The target is a STAS/SEC14 domain-containing protein from Alphaproteobacteria.

Target sequence: MPLYWTIDSRAELVLCEAEGDVSLSDAMTFLRTLSGAKVTHYRKLFDGRNGTSSMSAQELLMITAEIRSYHSIGKMGALAIISRPDQTEPFARVLGALAMADRPMRLFDSPTRARNWLEAQTRVQPGSEN

Starting minibinder sequence: MKDLTWDEMADYIEEYLKKKYKEDVKVLLMVSFEKDGIEIYSVFALRGGKVYEYYFLIKGDKASAVEILDNSILAKSAKKYAKKKLKQ

The two are predicted to dock like this:
């Protein structure tokens, strides 16, 4: 499994780590798990340092449509992404272009700075709006 | 520059772009990252009825904005999404 995650209901926190190639199917399984558990409003830390992706632009647009559907239901929680230093700008351009940033979203090359930033973000109530 | 919240940063970028272009500006989508000690905010903003993409760069007390000219399928999709959110 190239994605491993935990959902912590006490901290209202999702941790996700990537290891190896992340396919469209892997990403959709993760996203639908969060939606099905009704935790899209949780703050999320995604560690992508050991992951890769060979997804096409069309596959990325499918992920975009899924995430955009969650924004229409309620506010999504903040997202911190950890990446290798040489991947931070390319990842930010893809993720910004995918409009996943309709919530606080920041990329880091430091796990410590990512966790500290995420802890500073306000928790979101389920189904809250503007 | 002082630490701003996510929403305060969006407001700051809006005011900066309003002054630069002498038009109303609304930041619609934003993501941030850091590169070589420069804090960068990649934004999609409505200006004059059209959606533009900018990098807003901050280093120390200095700030600047650069328009990004990207015609990829992903960038076009983001601009369409941003416009759709304004209507609903």
């Amino acid at each position: 499994m190239p994605l491993y995650w935990t959902i912590d209901s006490r901290a209202e926190l999702v941790l996700c780590e990537a290891e190896g190639d992340v396919s469209l199917s892997d990403a959709m399984t993760f996203l639908r798990t969060l939606s099905g558990a009704k935790v899209t409003h949780y703050r999320k830390l995604f560690d992508g340092r050991n992951g890769t992706s060979s997804m096409s632009a069309q596959e990325l647009l499918m992920i975009t449509a899924e995430i955009r559907s969650y924004h229409s239901i309620g506010k999504m929680g903040a997202l911190a992404i950890i990446s290798r230093p040489d991947q931070t700008e390319p990842f930010a351009r893809v993720l910004g272009a995918l409009a996943m940033a309709d919530r606080p979203m920041r990329l880091f090359d430091s796990p410590t700075r990512a966790r500290n930033w995420l802890e500073a973000q306000t928790r979101v109530q389920p189904g809250s709006e503007n | 520059m002082k630490d701003l919240t996510w929403d305060e940063m969006a407001d700051y970028i809006e005011e900066y772009l309003k002054k630069k272009y002498k038009e109303d500006v609304k930041v619609l989508l934003m993501v941030s990252f850091e590169k070589d000690g420069i804090e960068i905010y990649s934004v999609f903003a409505l200006r004059g009825g059209k959606v533009y993409e900018y990098y807003f760069l901050i280093k120390g007390d200095k700030a600047s904005a650069v328009e990004i000219l990207d015609n990829s399928i992903l960038a076009k999709s983001a601009k369409k999404y941003a416009k759709k959110k304004l209507k609903q």

All structures and binding effects described here come from computation, not measurement.

## Variant 1

The binder takes V to L at position 31, Y to D at 55 and A to S at 78. Originally, V31 rests against target M105, Y55 hydrogen-bonds to target E89 and touches R93, and A78 meets target A97. Predicted engagement of the target is essentially unchanged, so the starting design remains the parent.

L31 additionally reaches target G96 and M100, and S78 hydrogen-bonds to target R68. D55 forms a salt bridge with target R93 while binder E53 and D70 lose theirs, so gains and losses may cancel.

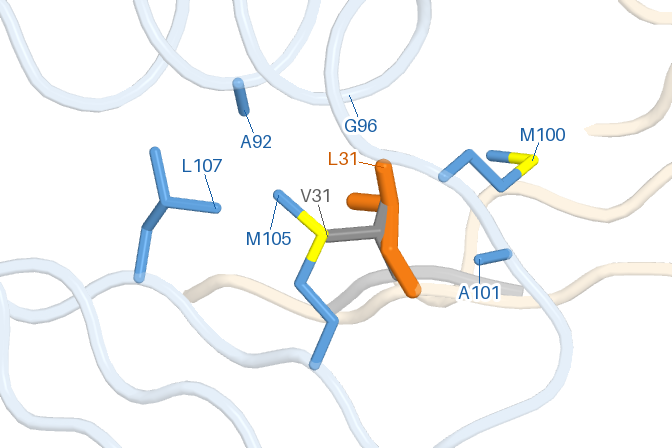
V to L at position 31 near target G96, M100 and M105, with the old side chain gray, the new one orange and target residues blue. These views use one predicted model apiece and draw its polar contacts as dashes; the text counts only contacts that most of the models share.

## Variant 2

Consider K to R at position 35, D to L at 70 and I to P at 73. K35 pairs with target E89, the loop residue D70 with target R93, and I73 lies against target L61. Together the mutations worsen predicted binding.

R35 keeps its salt bridge, but L70 and P73 make no lasting contact. Losing the acid beside target R93 probably costs something, and proline may disturb the binder's second helix.

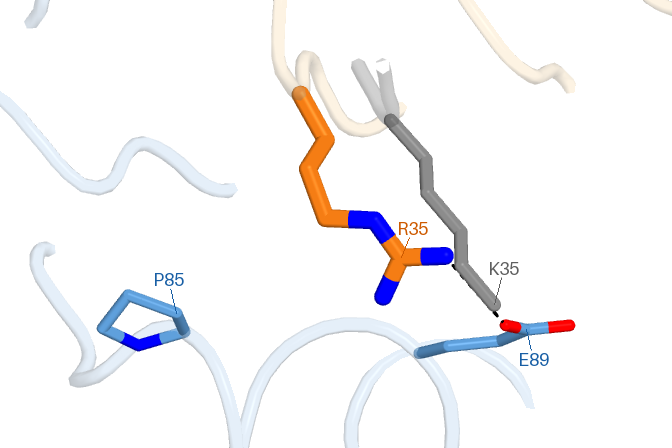
K to R at position 35, with target P85 and E89.

## Variant 3

The only mutation is Y to K at position 81, in the second helix, where tyrosine lies against target R68 and A99. With it applied, predicted binding is sharply reduced, and no reliable complex emerges. Lysine presumably cannot replace the ring's broad packing surface, and it brings positive charge close to an arginine.

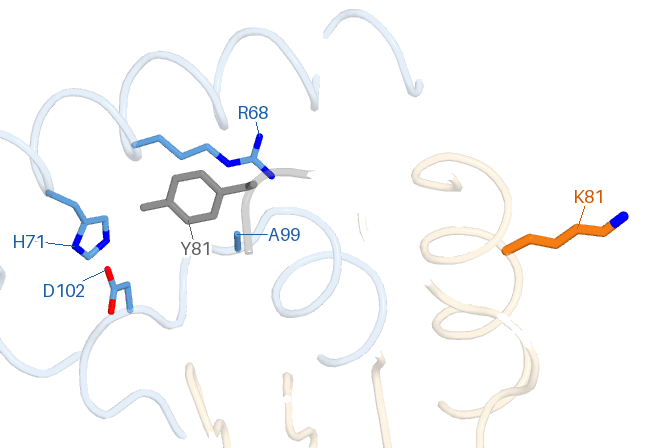
Y to K at position 81, overlaid on the parent's pose beside target R68, H71, A99 and D102.

## Variant 4

This variant combines E to W at position 53, I to W at 68 and K to R at 85. E53 pairs with target R93, which I68 only grazes, and K85 pairs with target D102. These changes hardly alter the binder's predicted affinity and are not kept.

Both tryptophans lie against target R93, with W53 also reaching A97, and R85 preserves the salt bridge. Aromatic packing on arginine may compensate for the lost charge pair at 53.

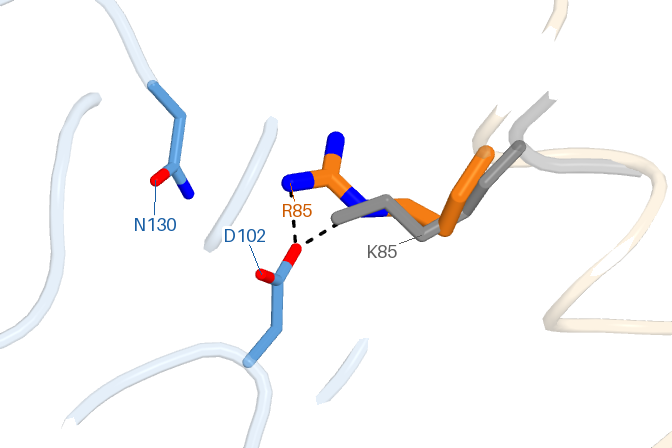
K to R at position 85, with target D102 and N130.

## Variant 5

Here the mutations are M to W at position 30, L to F at 74 and Y to D at 81. M30 skims target A101 and R103, L74 contacts target L60 and L61, and Y81 covers target R68 and A99. Modelled engagement falls steeply, leaving no dependable pose. Losing Y81 is a plausible cause, given variant 3, although either larger ring could contribute.

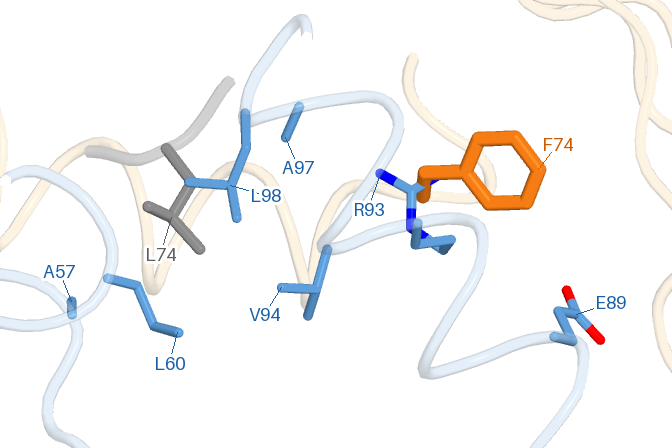
L to F at position 74, overlaid on the parent's pose near target A57, L60, V94 and L98.

## Variant 6

Take E to K at position 39, Y to F at 55 and L to Q at 74. The old residues make, respectively, a salt bridge to target R106, a hydrogen bond to E89 and hydrophobic contacts with L60 and L61. The combination greatly worsens predicted binding, and placement becomes uncertain. Charge reversal beside an arginine and a polar amide among leucines are both likely liabilities.

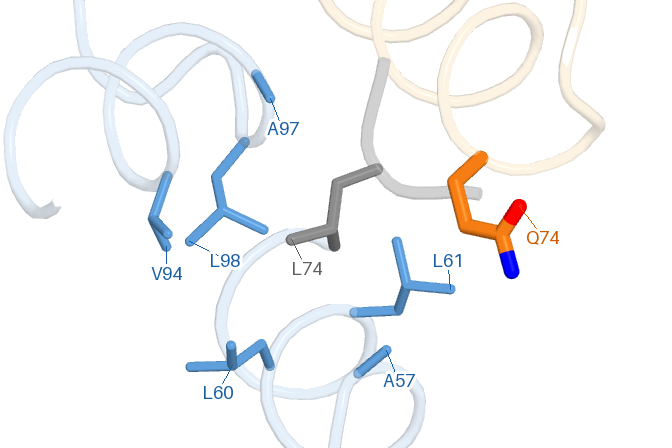
L to Q at position 74, overlaid on the parent's pose near target L60 and L61.

## Variant 7

The binder receives F to L at position 33, A to W at 75 and K to N at 85. F33 sits against target T88, E89 and A92, A75 brushes target A97, and K85 pairs with target D102. With these applied, binding is expected to be much weaker.

L33 touches target A92 and L107 but loses T88 and E89, and N85 disengages. W75 gains packing against target R93 and A97, apparently too little to compensate.

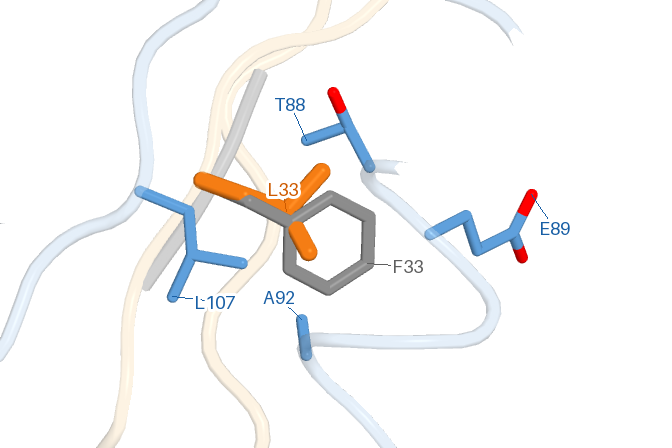
F to L at position 33, with target T88, E89, A92 and L107.

## Variant 8

M to F at position 30 changes a first-strand residue that only grazes target A101 and R103. The mutation decreases the binder's computed affinity. F30 has just a glancing contact with target A101. The contacts do not explain the decline, though a rigid ring may fit poorly here.

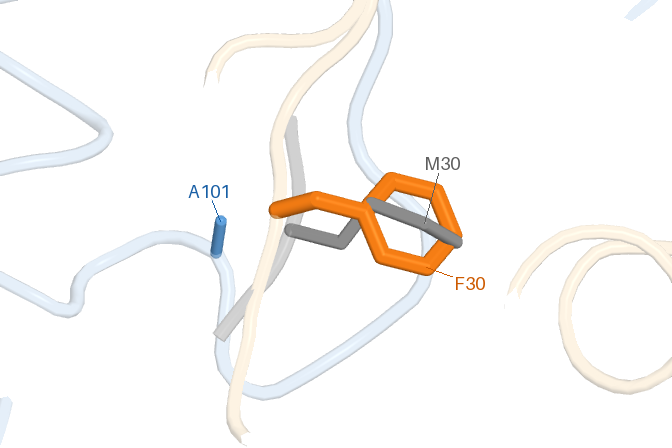
M to F at position 30, with target A101.

## Variant 9

The mutations are E to K at position 34, K to M at 35 and K to R at 85, whose original residues pair with target R113, E89 and D102, respectively. Predicted engagement drops sharply, with no well-defined complex.

R85 appears tolerated in variant 4, so suspicion falls on the other two: one puts a like charge beside target R113, and the other removes a partner for target E89.

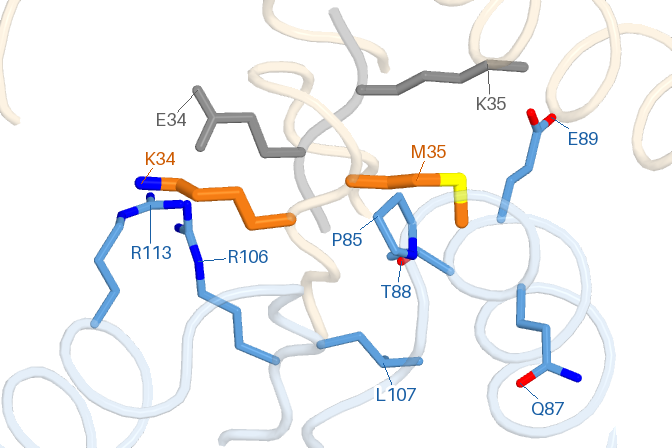
E to K at position 34 and K to M at 35, overlaid on the parent's pose near target E89 and R113.

## Variant 10

Consider E to D at position 39, E to W at 53 and L to Y at 74. The glutamates pair with target R106 and R93, respectively, and L74 touches target L60 and L61. This combination improves predicted binding and becomes the parent.

D39 retains its salt bridge, W53 lies against target R93, and Y74 now contacts target A57, V94 and L98. The larger ring may fill this hydrophobic patch between helices better, although its contribution is not isolated.

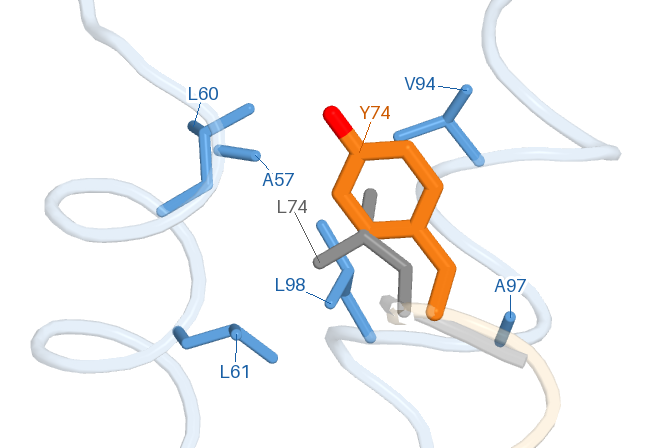
L to Y at position 74, with target A57, L60, L61, V94 and L98.

## Variant 11

N to E at position 71 alters a loop residue with no persistent target contact. With it applied, predicted binding is roughly maintained, and the parent stays. E71 finds no partner either, which probably explains the indifference.

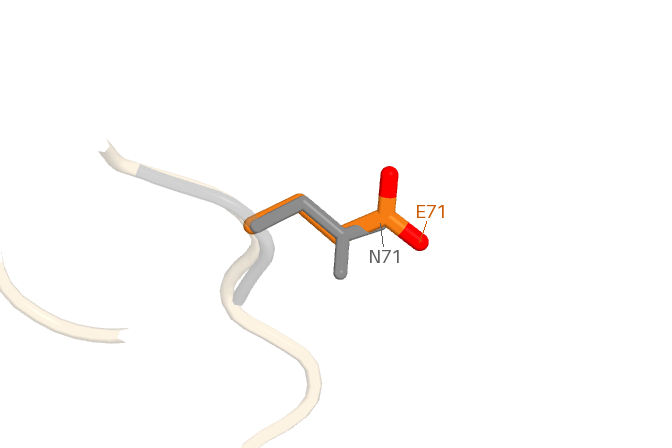
N to E at position 71, with no target residue close enough to draw.

## Variant 12

This variant has M to A at position 30, V to L at 31 and K to L at 76. In the current parent, M30 brushes target M100 and R103, V31 contacts target G96, M100 and M105, and K76 has no steady partner. The changes increase the binder's predicted affinity, and all three are carried forward.

A30 settles against target G96 and A99, while L31 spans target A92, L95, G96, M105 and L107. L76 remains unengaged. Since L31 also appears in the neutral variant 1, it may work best beside a small residue that lets the strand sit closer.

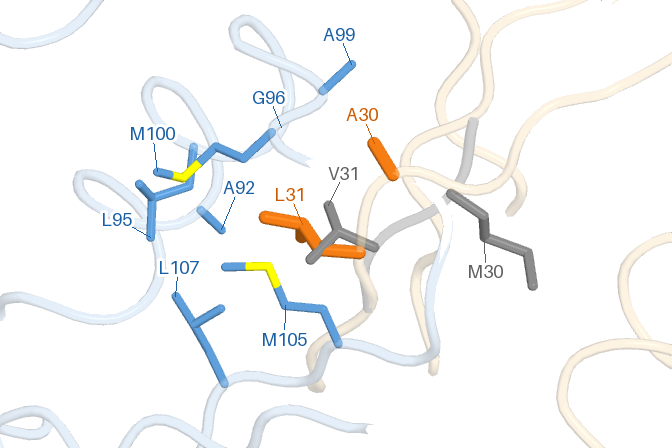
V to L at position 31 and M to A at 30, with target A92, L95, G96, A99 and M105.

## Variant 13

A to G at position 78 removes a methyl group that now rests against target L98. Modelled engagement strengthens, making this variant the parent.

G78 only skims the target, but binder Y74 gains target V94 while losing L61, and binder Y81 gains target A99. Glycine usually destabilizes a helix, yet here the extra room may let the flanking tyrosines seat better.

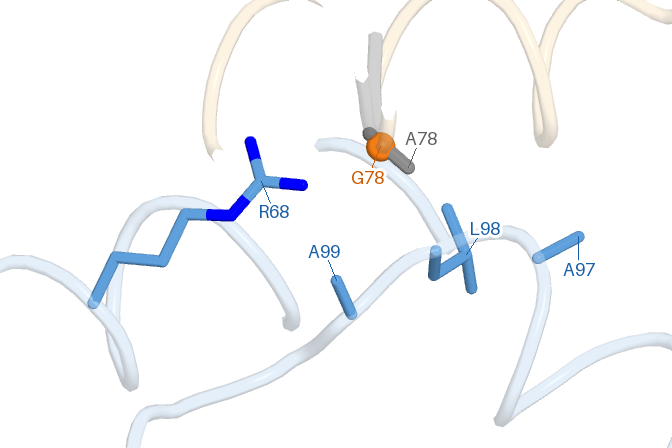
A to G at position 78, with target R68, A97, L98 and A99.

## Variant 14

Now take F to Y at position 44, Y to Q at 81 and K to E at 85. F44 covers target A97 and A99, Y81 meets target R68 and A99, and K85 pairs with target D102. Together they make predicted binding far worse.

The binder shifts, Y44 keeps only target A97, and neither Q81 nor E85 holds a contact. The missing ring and repulsion from target D102 probably release this end of the helix.

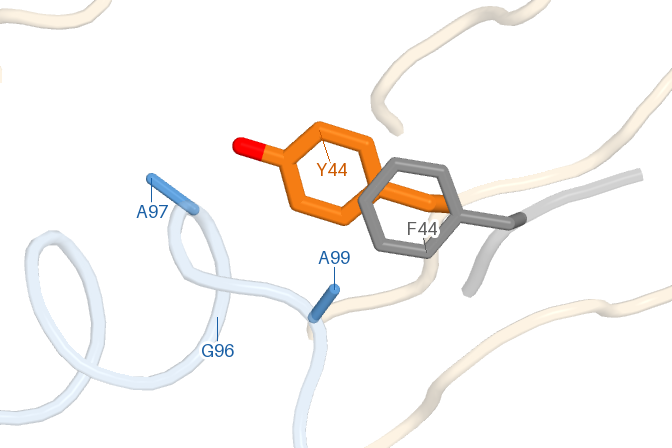
F to Y at position 44, with target G96, A97 and A99.

## Variant 15

The mutations are Y to W at position 41, Y to D at 55 and Y to L at 74. Y41 grazes target R106 and Y55 grazes target A92 and R93, whereas Y74 nestles among target A57, L60, V94 and L98. With these applied, computed binding is greatly reduced, and no convincing pose remains. Y74 has the most packing to lose, but leucine serves there in the starting design, so the other mutations may matter too.

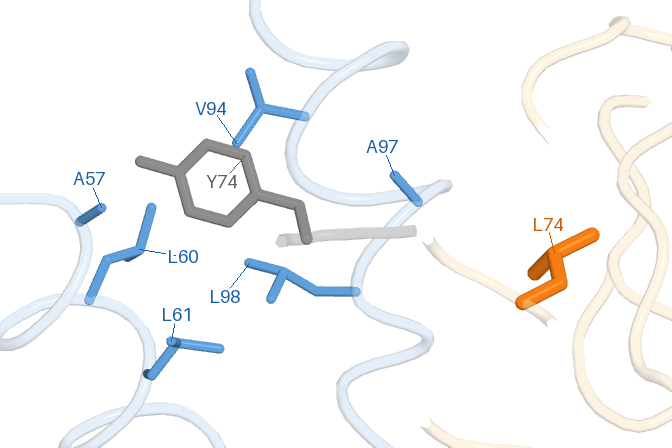
Y to L at position 74, overlaid on the parent's pose near target A57, L60, V94 and L98.

## Variant 16

E to M at position 34 replaces the acid that pairs with target R113. This change alone greatly decreases the binder's predicted affinity and leaves its placement unresolved. Because methionine is neutral, simply losing the salt bridge seems sufficient, without the charge reversal of variant 9.

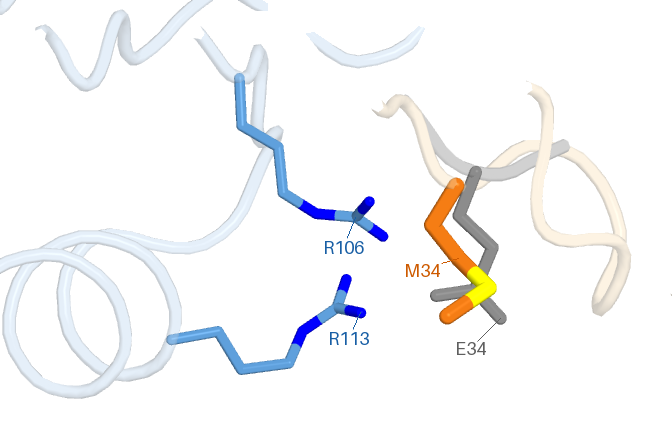
E to M at position 34, overlaid on the parent's pose near target R106 and R113.

## Variant 17

Here S to G at position 32 accompanies D to Y at 39 and A to I at 75. S32 makes backbone hydrogen bonds with target M105 and L107 and also hydrogen-bonds to R106. D39 pairs with that same arginine, and A75 brushes target A97. Predicted engagement weakens drastically, without a reliable pose. Glycine can still make backbone bonds but may loosen the strand, while tyrosine cannot replace the acid's charge.

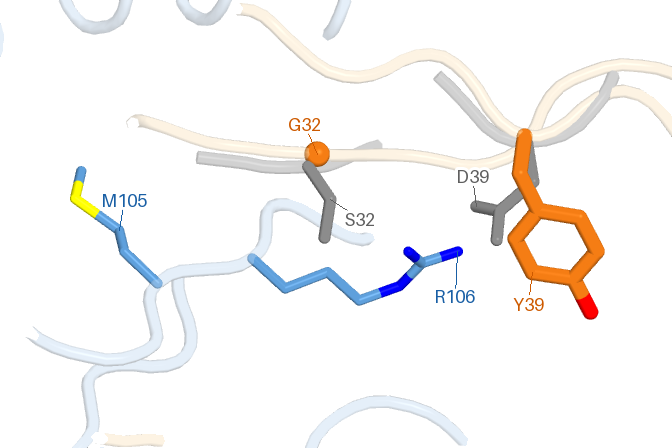
S to G at position 32 and D to Y at 39, overlaid on the parent's pose near target M105 and R106.

## Variant 18

Consider K to E at position 50, Y to L at 74 and S to D at 77. K50 has no regular partner, Y74 occupies the hydrophobic patch, and S77 hydrogen-bonds to target R68. The set severely worsens predicted binding, and the complex is poorly defined. The mutation shared with variant 15 again suggests that Y74 matters, though aspartate may also fit badly at 77 despite the nearby arginine.

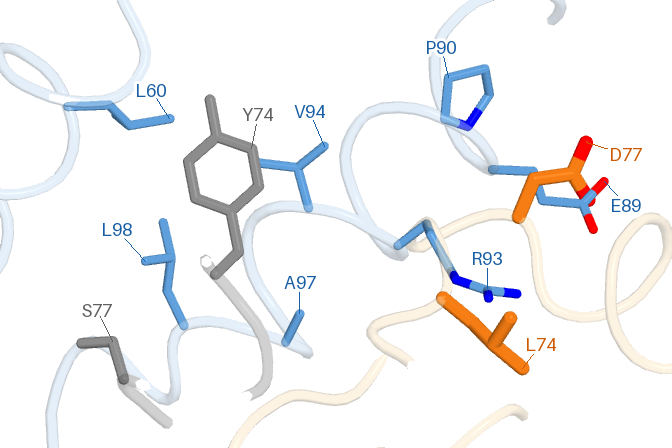
Y to L at position 74 and S to D at 77, overlaid on the parent's pose near target L60, R93, V94 and L98.

## Variant 19

The binder takes S to F at position 32, D to Q at 70 and Y to V at 74. S32 pairs with the target strand, D70 with target R93, and Y74 covers the patch around target V94 and L98. With these applied, binding is expected to be far weaker, and no trustworthy pose appears. Crowding at the strand, a lost salt bridge and an underfilled patch could each contribute.

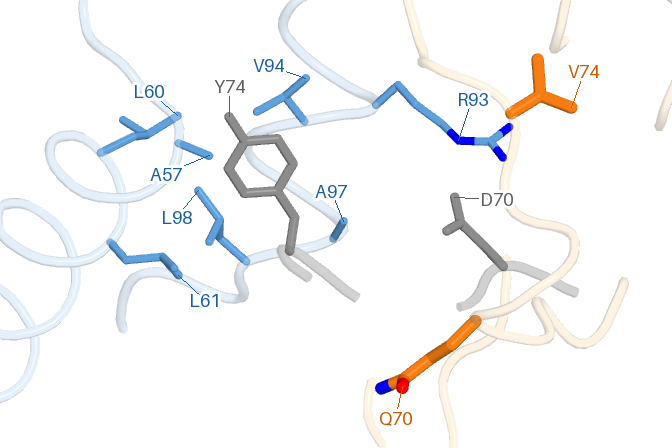
Y to V at position 74 and D to Q at 70, overlaid on the parent's pose near target L60, R93, V94 and L98.

## What the target wants from a binder

The best design is variant 13, predicted to bind far better than the start. It carries A30, L31, D39, W53, Y74, L76 and G78.

Final sequence: MKDLTWDEMADYIEEYLKKKYKEDVKVLLALSFEKDGIDIYSVFALRGGKVYWYYFLIKGDKASAVEILDNSIYALSGKKYAKKKLKQ

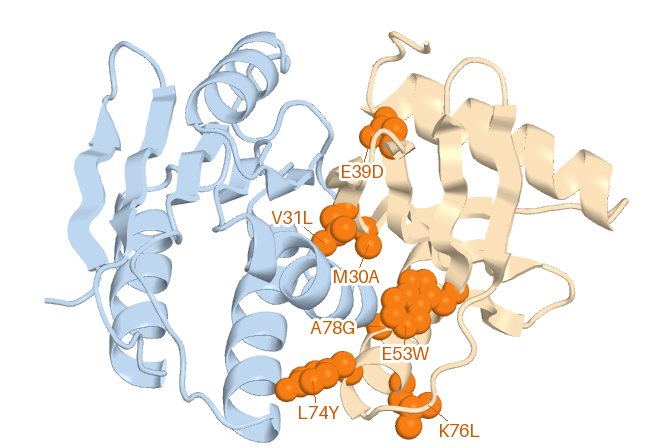
The whole final complex, with the target pale blue, the binder pale orange and side chains that differ from the start as orange spheres.

The predictions favor a binder strand that pairs, through S32, with the backbone of target M105 and L107. Alongside it they favor a small residue at 30, leucine at 31 against target A92, L95 and G96, and phenylalanine at 33. Binder W6, never varied, covers target P104, M105 and W117.

On the second helix, they favor tyrosine at 74 in the patch of target A57, L60, V94 and L98, tyrosine at 81 against target R68 and A99, and glycine between them at 78. Around this packing, they favor complementary charges: acids at 34, 39 and 70 for target R113, R106 and R93, and bases at 35 and 85 for target E89 and D102.

Single mutations give the clearest support to E34, G78 and Y81, while most other preferences are inferred from combinations. The predictions argue against a bulky ring at 30, smaller or charged replacements for either tyrosine, and neutralizing or reversing those paired charges.